# Pairing a minibinder with a strand of a UTRA domain

An exposed β-strand poses an awkward chemical problem: its backbone offers hydrogen bonds to almost any strand, so a binder has to get its specificity from the side chains alongside. On this target, a UTRA domain-containing protein from an unclassified Streptomyces, those were a mix of greasy, aromatic and charged groups.

Target sequence: MAERLAIEPGSAVMKTEYVFLADGQPIQSSVSYEPLDLTEGAEIELPEEGRYTNTGVITRMDAIDVHITRVSEEVTIRPPRAAESDLLQIEPGVHVFHIRRTFSTDERPVETADIIIPGDRYSLTYEFRVTDEDDPATV

Starting binder, 71 residues: MKEIIVRTSDGKAYDAVRDGNTVYVDVPSDELRELASHAREILSQFRGDVKLIITDENGNQVIASRELVRQ

Predicted starting complex, target first:
Amino acid sequence: MAERLAIEPGSAVMKTEYVFLADGQPIQSSVSYEPLDLTEGAEIELPEEGRYTNTGVITRMDAIDVHITRVSEEVTIRPPRAAESDLLQIEPGVHVFHIRRTFSTDERPVETADIIIPGDRYSLTYEFRVTDEDDPATV
Amino acid sequence: MKEIIVRTSDGKAYDAVRDGNTVYVDVPSDELRELASHAREILSQFRGDVKLIITDENGNQVIASRELVRQ
Repeated sequence: MAERLAIEPGSAVMKTEYVFLADGQPIQSSVSYEPLDLTEGAEIELPEEGRYTNTGVITRMDAIDVHITRVSEEVTIRPPRAAESDLLQIEPGVHVFHIRRTFSTDERPVETADIIIPGDRYSLTYEFRVTDEDDPATV
Repeated sequence: MKEIIVRTSDGKAYDAVRDGNTVYVDVPSDELRELASHAREILSQFRGDVKLIITDENGNQVIASRELVRQ
């Protein structure tokens, strides 16, 4: 975890855990980590006023001058760990999507999360417009 | 059990019930995701390891908790 956030081992982070349920069935879990040194003073000294809190991590960070410019998501498929199976009530033989998401500024990562979704309850869908401007010679 | 009011920085207030270290909020289904996006703000209003459970009328829920960890 310290490596994903580019912080020294032993540094304090704020961990937020989420579980999402539909009709009593757990469908997703998420664990988010933020370095405490980025948000400690701001969360205590600058109470949220309502203008930024409905739009998630990017807007909250912008409000304290932490401007997210990159997001990366690494999606892997693997067997669930025992704790994941217990938390999400995963049946034997079902794999999970493990999504590692990291938000970064130009200088450093500022939030990283592990998102677990049982593979029998999730699909990845991609849609792209195909245009003449897709020539990579200019990128 | 204690009836409380949970306030969010967008100016909204929600009737809630605290039972020990758990805070329960019932909302309409079209407010579940919006209130859940404030979960970190709500959890910071309480001391200790408080669990937040947000439930809509269809039985959908978000369960959230925060803790300080050393890495």

The binder's fifth strand ran antiparallel to target residues V13 to L21, while its helix placed R40 near the target's T16, E34 and R60. All structures here were computed, and every binding outcome is a prediction from them rather than a measurement. A script chose the mutations, and each variant was built on the incumbent, the best design up to that point.

## The paired strand and its tail

Predicted affinity improved after R66Q+L68V, and both mutations were carried forward. Binder Q66 still lay against the target's M14 and T16, as the arginine had, and added a hydrogen bond to T16. V68 kept the leucine's contacts with target M14 and L36. The new bond may have helped, as may valine's preference for strands, but the two were never separated.

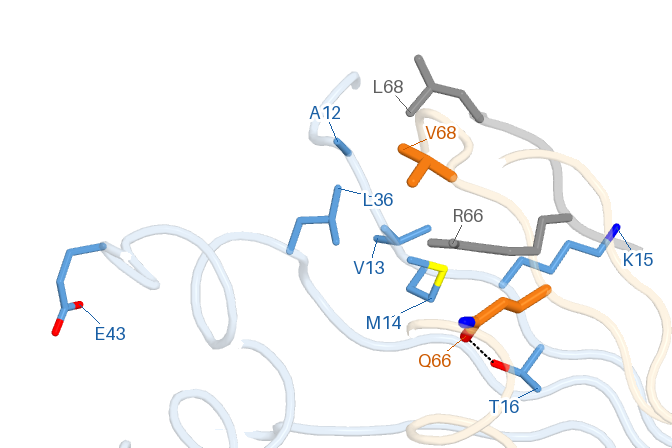
R66Q and L68V by target M14, T16 and L36, with old side chains gray, new ones orange and target residues blue. Only one of the repeated predictions is pictured each time, with dashes for its possible hydrogen bonds; the text goes by what most predictions agree on, which may be fewer bonds.

E41D+Q61Y seemed to diminish modelled affinity sharply, so the incumbent stayed. Binder E41, in the helix, had made no steady contact, whereas Q61 had paired with the backbone of target L21 and rested against that residue. The variant could not be docked with confidence, leaving no new contacts to interpret.

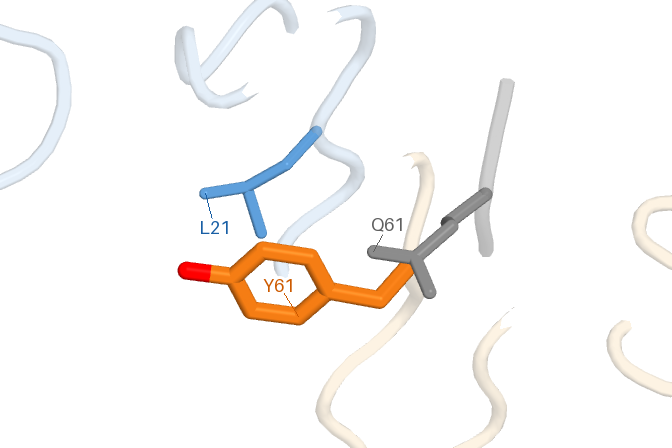
Q61Y beside target L21.

Against the incumbent, S65T+Q71N likely lost on binding. Binder T65 kept the serine's backbone pairing with target E17. At the tail, the shorter N71 held on to target M1, G10 and S11 but no longer reached V13, and the pose shifted. Neither mutation could be blamed individually.

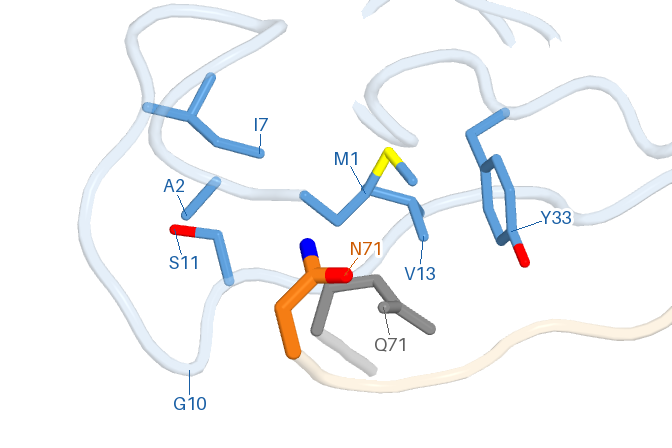
Q71N among target M1, G10, S11 and V13.

## The helix and neighbouring positions

Swapping in R40K was predicted to give a stronger binder, which became the incumbent. Like the arginine just before it, the lysine lay on target T16, hydrogen-bonded to S32 and formed a salt bridge with E111. Those unchanged contacts did not explain the gain, though a smaller cationic group might fit more comfortably.

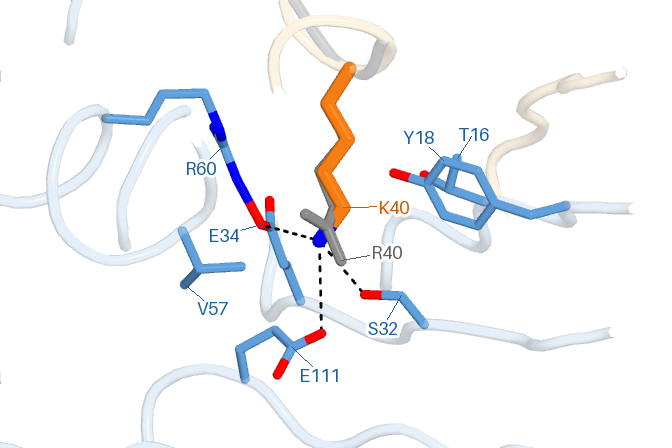
R40K near target T16, S32 and E111, with the old binder laid onto the new pose.

The binder with E34Y+Q61V underperformed the incumbent in the prediction. Its helix position 34, previously without a steady partner, now touched target N54, and V61 retained the glutamine's contacts with L21. However, the pose moved and binder E67 lost its salt bridge to target K15, which may have outweighed the added packing.

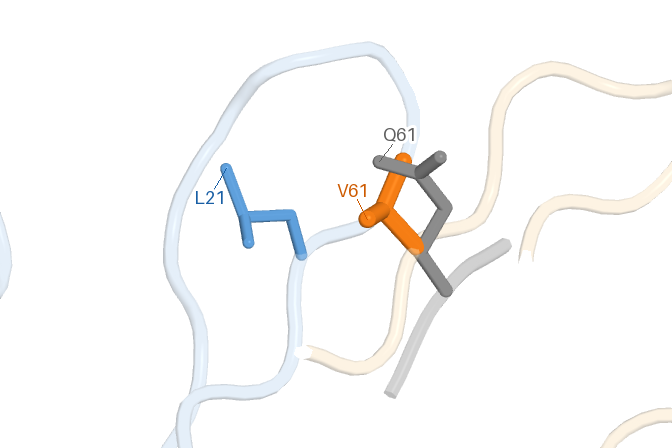
Q61V next to target L21.

Bearing R7H+E41D, the binder was expected to bind with unchanged strength, and was not kept. Position 7, in its first strand, had no steady contact either way. D41 gave up the glutamate's faint brush with target L46 and R60, and binder Q71 left target A2. Since E41D was tolerated here, Q61Y became the likelier cause of the earlier collapse.

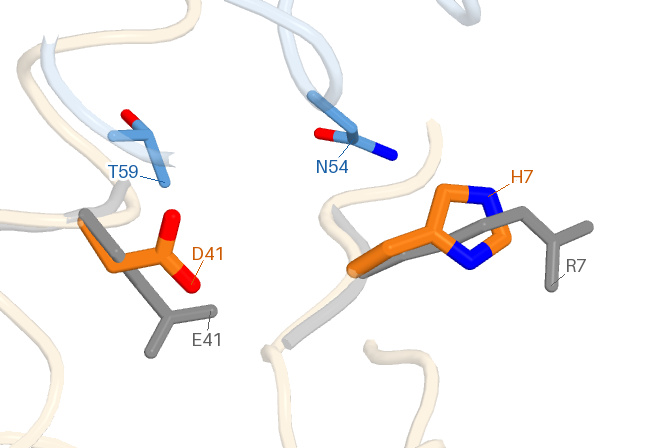
R7H and E41D with target N54 and T59, the old binder laid onto the new pose.

Computed affinity was reduced after K40E, so the lysine stayed. The glutamate still lay on target T16 and found a hydrogen bond to Y18, but it gave up the S32 bond and the E111 salt bridge. It also put negative charge near target E34 and E111, a plausible reason for both the shifted pose and the loss.

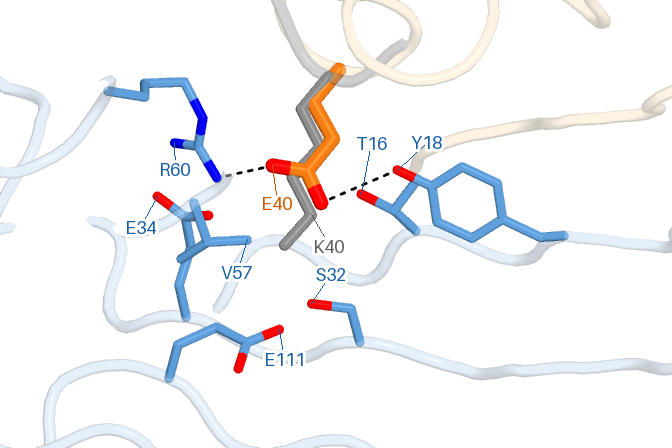
K40E near target T16, Y18, E34 and E111.

L43Y+Q61F seemed to weaken predicted binding drastically and was discarded. Binder L43, in the helix, had only grazed target T16, and Q61 had paired with L21. No reliable pose emerged. Both variants with an aromatic ring at 61 had now fared this way, suggesting a poor fit there, although each carried another mutation.

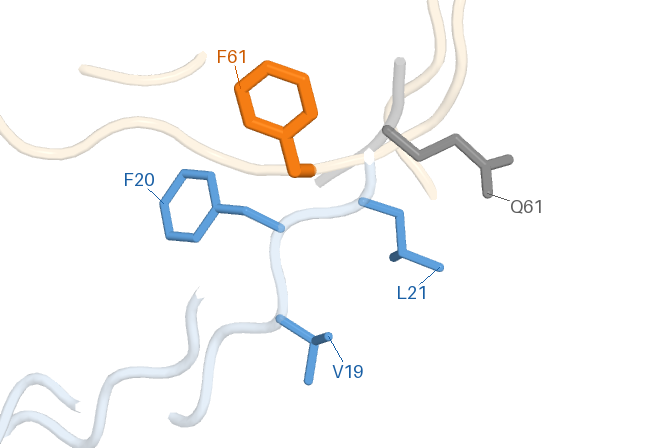
Q61F by target V19, F20 and L21, with the variant laid onto the earlier design's pose.

## Along the strand edge

Against the incumbent, Q71N alone likely tied on binding, and the glutamine remained. The asparagine kept the contacts with target M1 and A2 and, in a shifted pose, added hydrogen bonds to the backbone of S11. These brought no evident benefit, perhaps because a chain end is mobile and exposed to water.

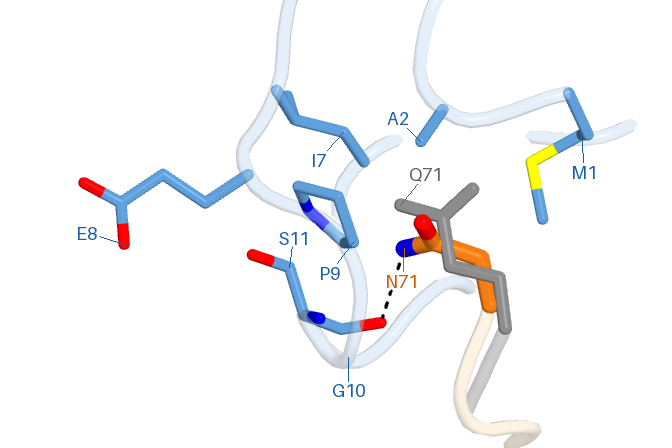
Q71N near target M1, A2 and S11.

Swapping in N60M+V62A was expected to leave a weaker binder. N60 had skimmed target L21, A22 and D23, whereas M60 settled against A22 and I27. Binder A62 still touched target F20, and as the pose shifted, binder L32 and A36 reached that ring too. More contacts did not mean a better design; alanine may have covered F20 less well than valine.

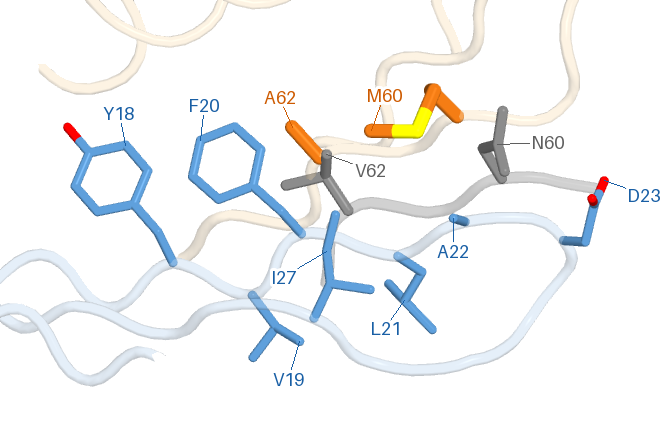
N60M and V62A around target F20, A22 and I27.

The binder with S65T matched the incumbent in predicted binding and was set aside. Either residue paired with target E17 through the backbone, so the extra methyl group apparently mattered little. Both halves of S65T+Q71N had now proved neutral alone, albeit on a newer incumbent, and the contacts did not explain their joint loss.

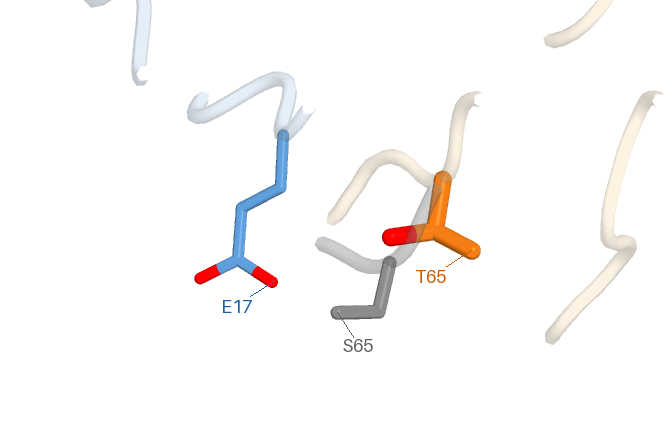
S65T opposite target E17.

Bearing S37G+Q71N, the binder was modelled to hold the target about as strongly as before, so neither mutation was adopted. Helix position 37 had no steady partner as serine or glycine. Binder N71 kept target M1, dropped A2 and paired with the backbone of G10 and S11.

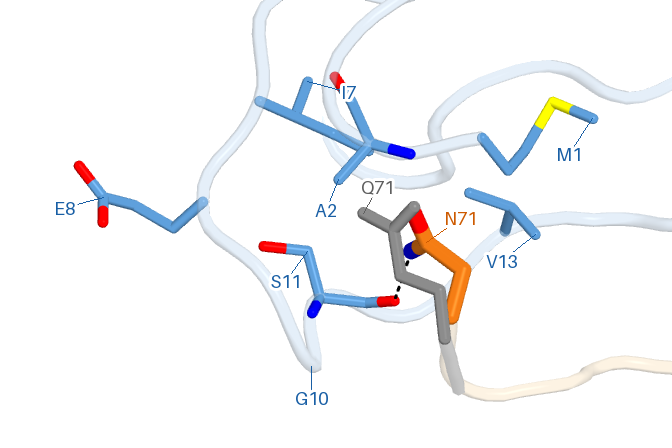
Q71N by target M1, G10 and S11.

## Where helix and strand meet the target's sheet

Predicted affinity improved after A36V+A64V, making this variant the incumbent. In the binder's helix, A36 had scarcely reached target Y18, while V36 packed against both Y18 and F20. On the strand, V64 maintained the alanine's contact with Y18 using a larger side chain. Together they probably buried the rings better, but neither was tested alone.

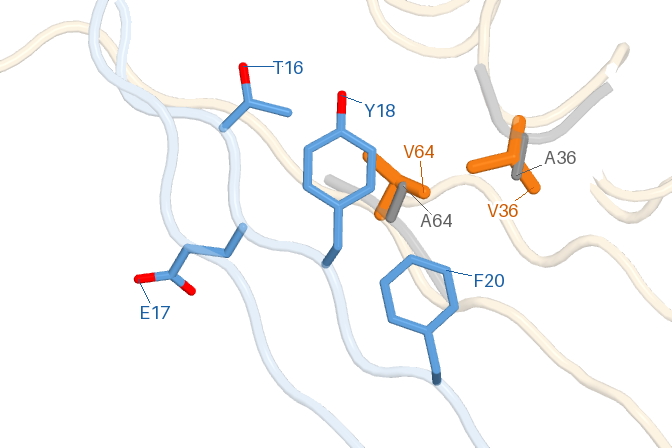
A36V and A64V against target Y18 and F20.

G59H+E67Y seemed to leave modelled affinity intact and was not retained. Binder H59 kept the glycine's backbone pairing with target D23. E67 had formed a salt bridge with target K15 while sitting near the like-charged E17; Y67 lay against both and hydrogen-bonded to E17. The pose shifted, and binder R70 lost its bond to the target's G10 backbone. Gains and losses may have cancelled.

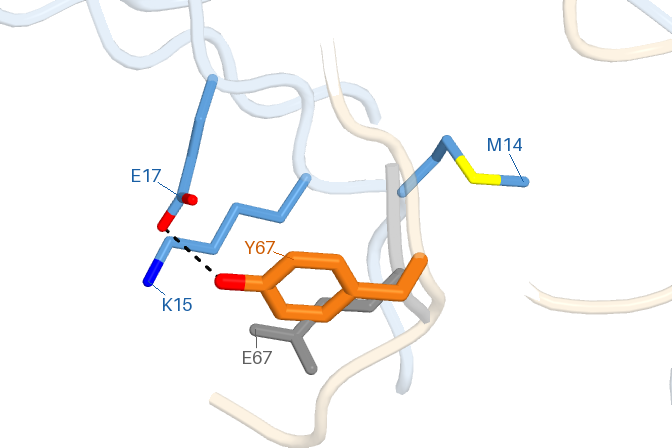
E67Y by target K15 and E17, with the old binder laid onto the new pose.

Against the incumbent, A39P+Q71N likely lost on binding. Binder P39 grazed target T16 as well as the Y18 that alanine had brushed, and N71 lost target V13. In the shifted pose, binder V36 traded its packing on Y18 and F20 for a backbone hydrogen bond to Y18, and K40 came off T16. With Q71N previously neutral alone, the likelier cause was proline distorting the helix.

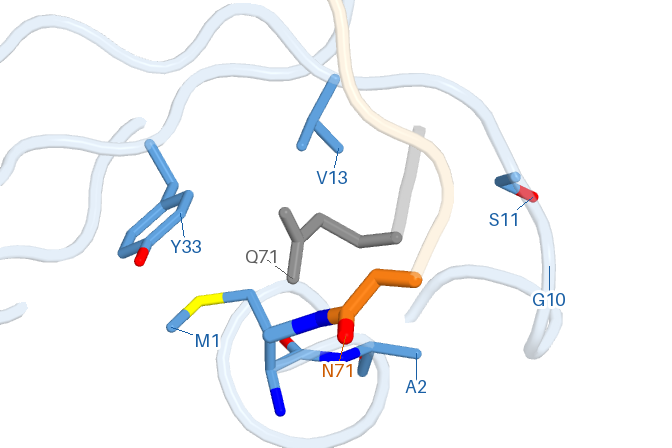
Q71N near target M1, G10, S11 and V13.

Swapping in V62E was predicted to make a weaker binder, so the valine stayed. The glutamate touched target Y18 as well as the valine's partner F20. Binder N60 gained contact with F20, but V36 lost it. A carboxylate probably suited this hydrophobic cluster poorly, since burying it costs hydration.

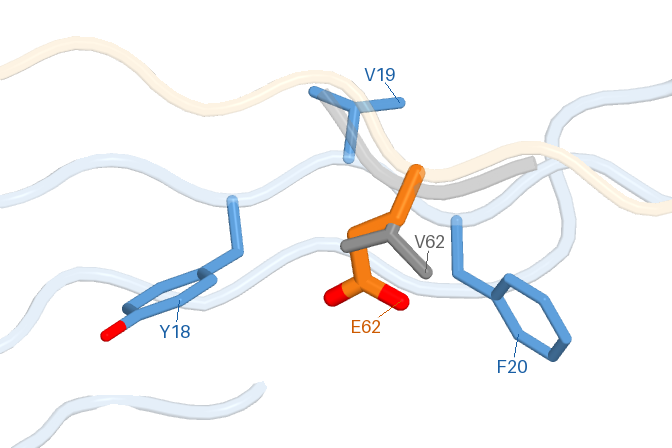
V62E against target Y18 and F20.

## What this target wants

The best design carried A36V+R40K+A64V+R66Q+L68V. It had a confidently modelled interface and was predicted to bind far better than the start.

Final sequence: MKEIIVRTSDGKAYDAVRDGNTVYVDVPSDELRELVSHAKEILSQFRGDVKLIITDENGNQVIVSQEVVRQ

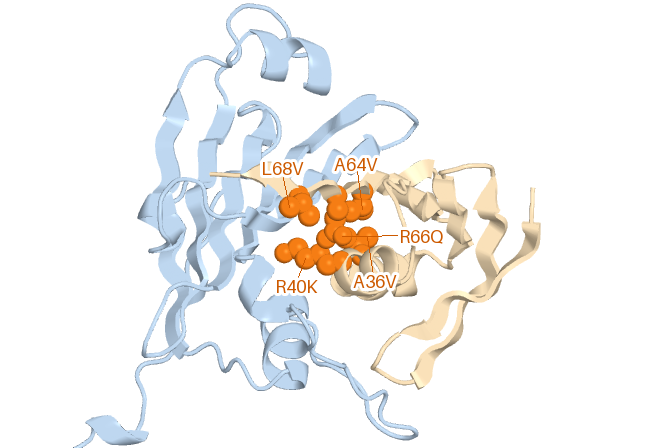
The final complex, with the target pale blue, the binder pale orange and side chains that differ from the start as orange spheres.

The predictions favored a long strand, pairing binder positions 59 to 69 with the target's backbone from D23 back to V13. Around it they favored compact hydrophobic side chains: valines at binder 36, 62 and 64 over target Y18 and F20, and at 68 against M14 and L36. Glutamine suited binder 66, beside target T16. At binder 40 they favored a positive charge, lysine over arginine, which in the final model bridged target E34 and E111.

Binder positions 7, 37, 41, 59, 65, 67 and 71 tolerated the substitutions tried in at least one variant each. The predictions argued against glutamate at 40 or 62. Less directly, because these came in pairs, they also argued against proline at 39, alanine at 62 and replacing Q61, especially with an aromatic residue.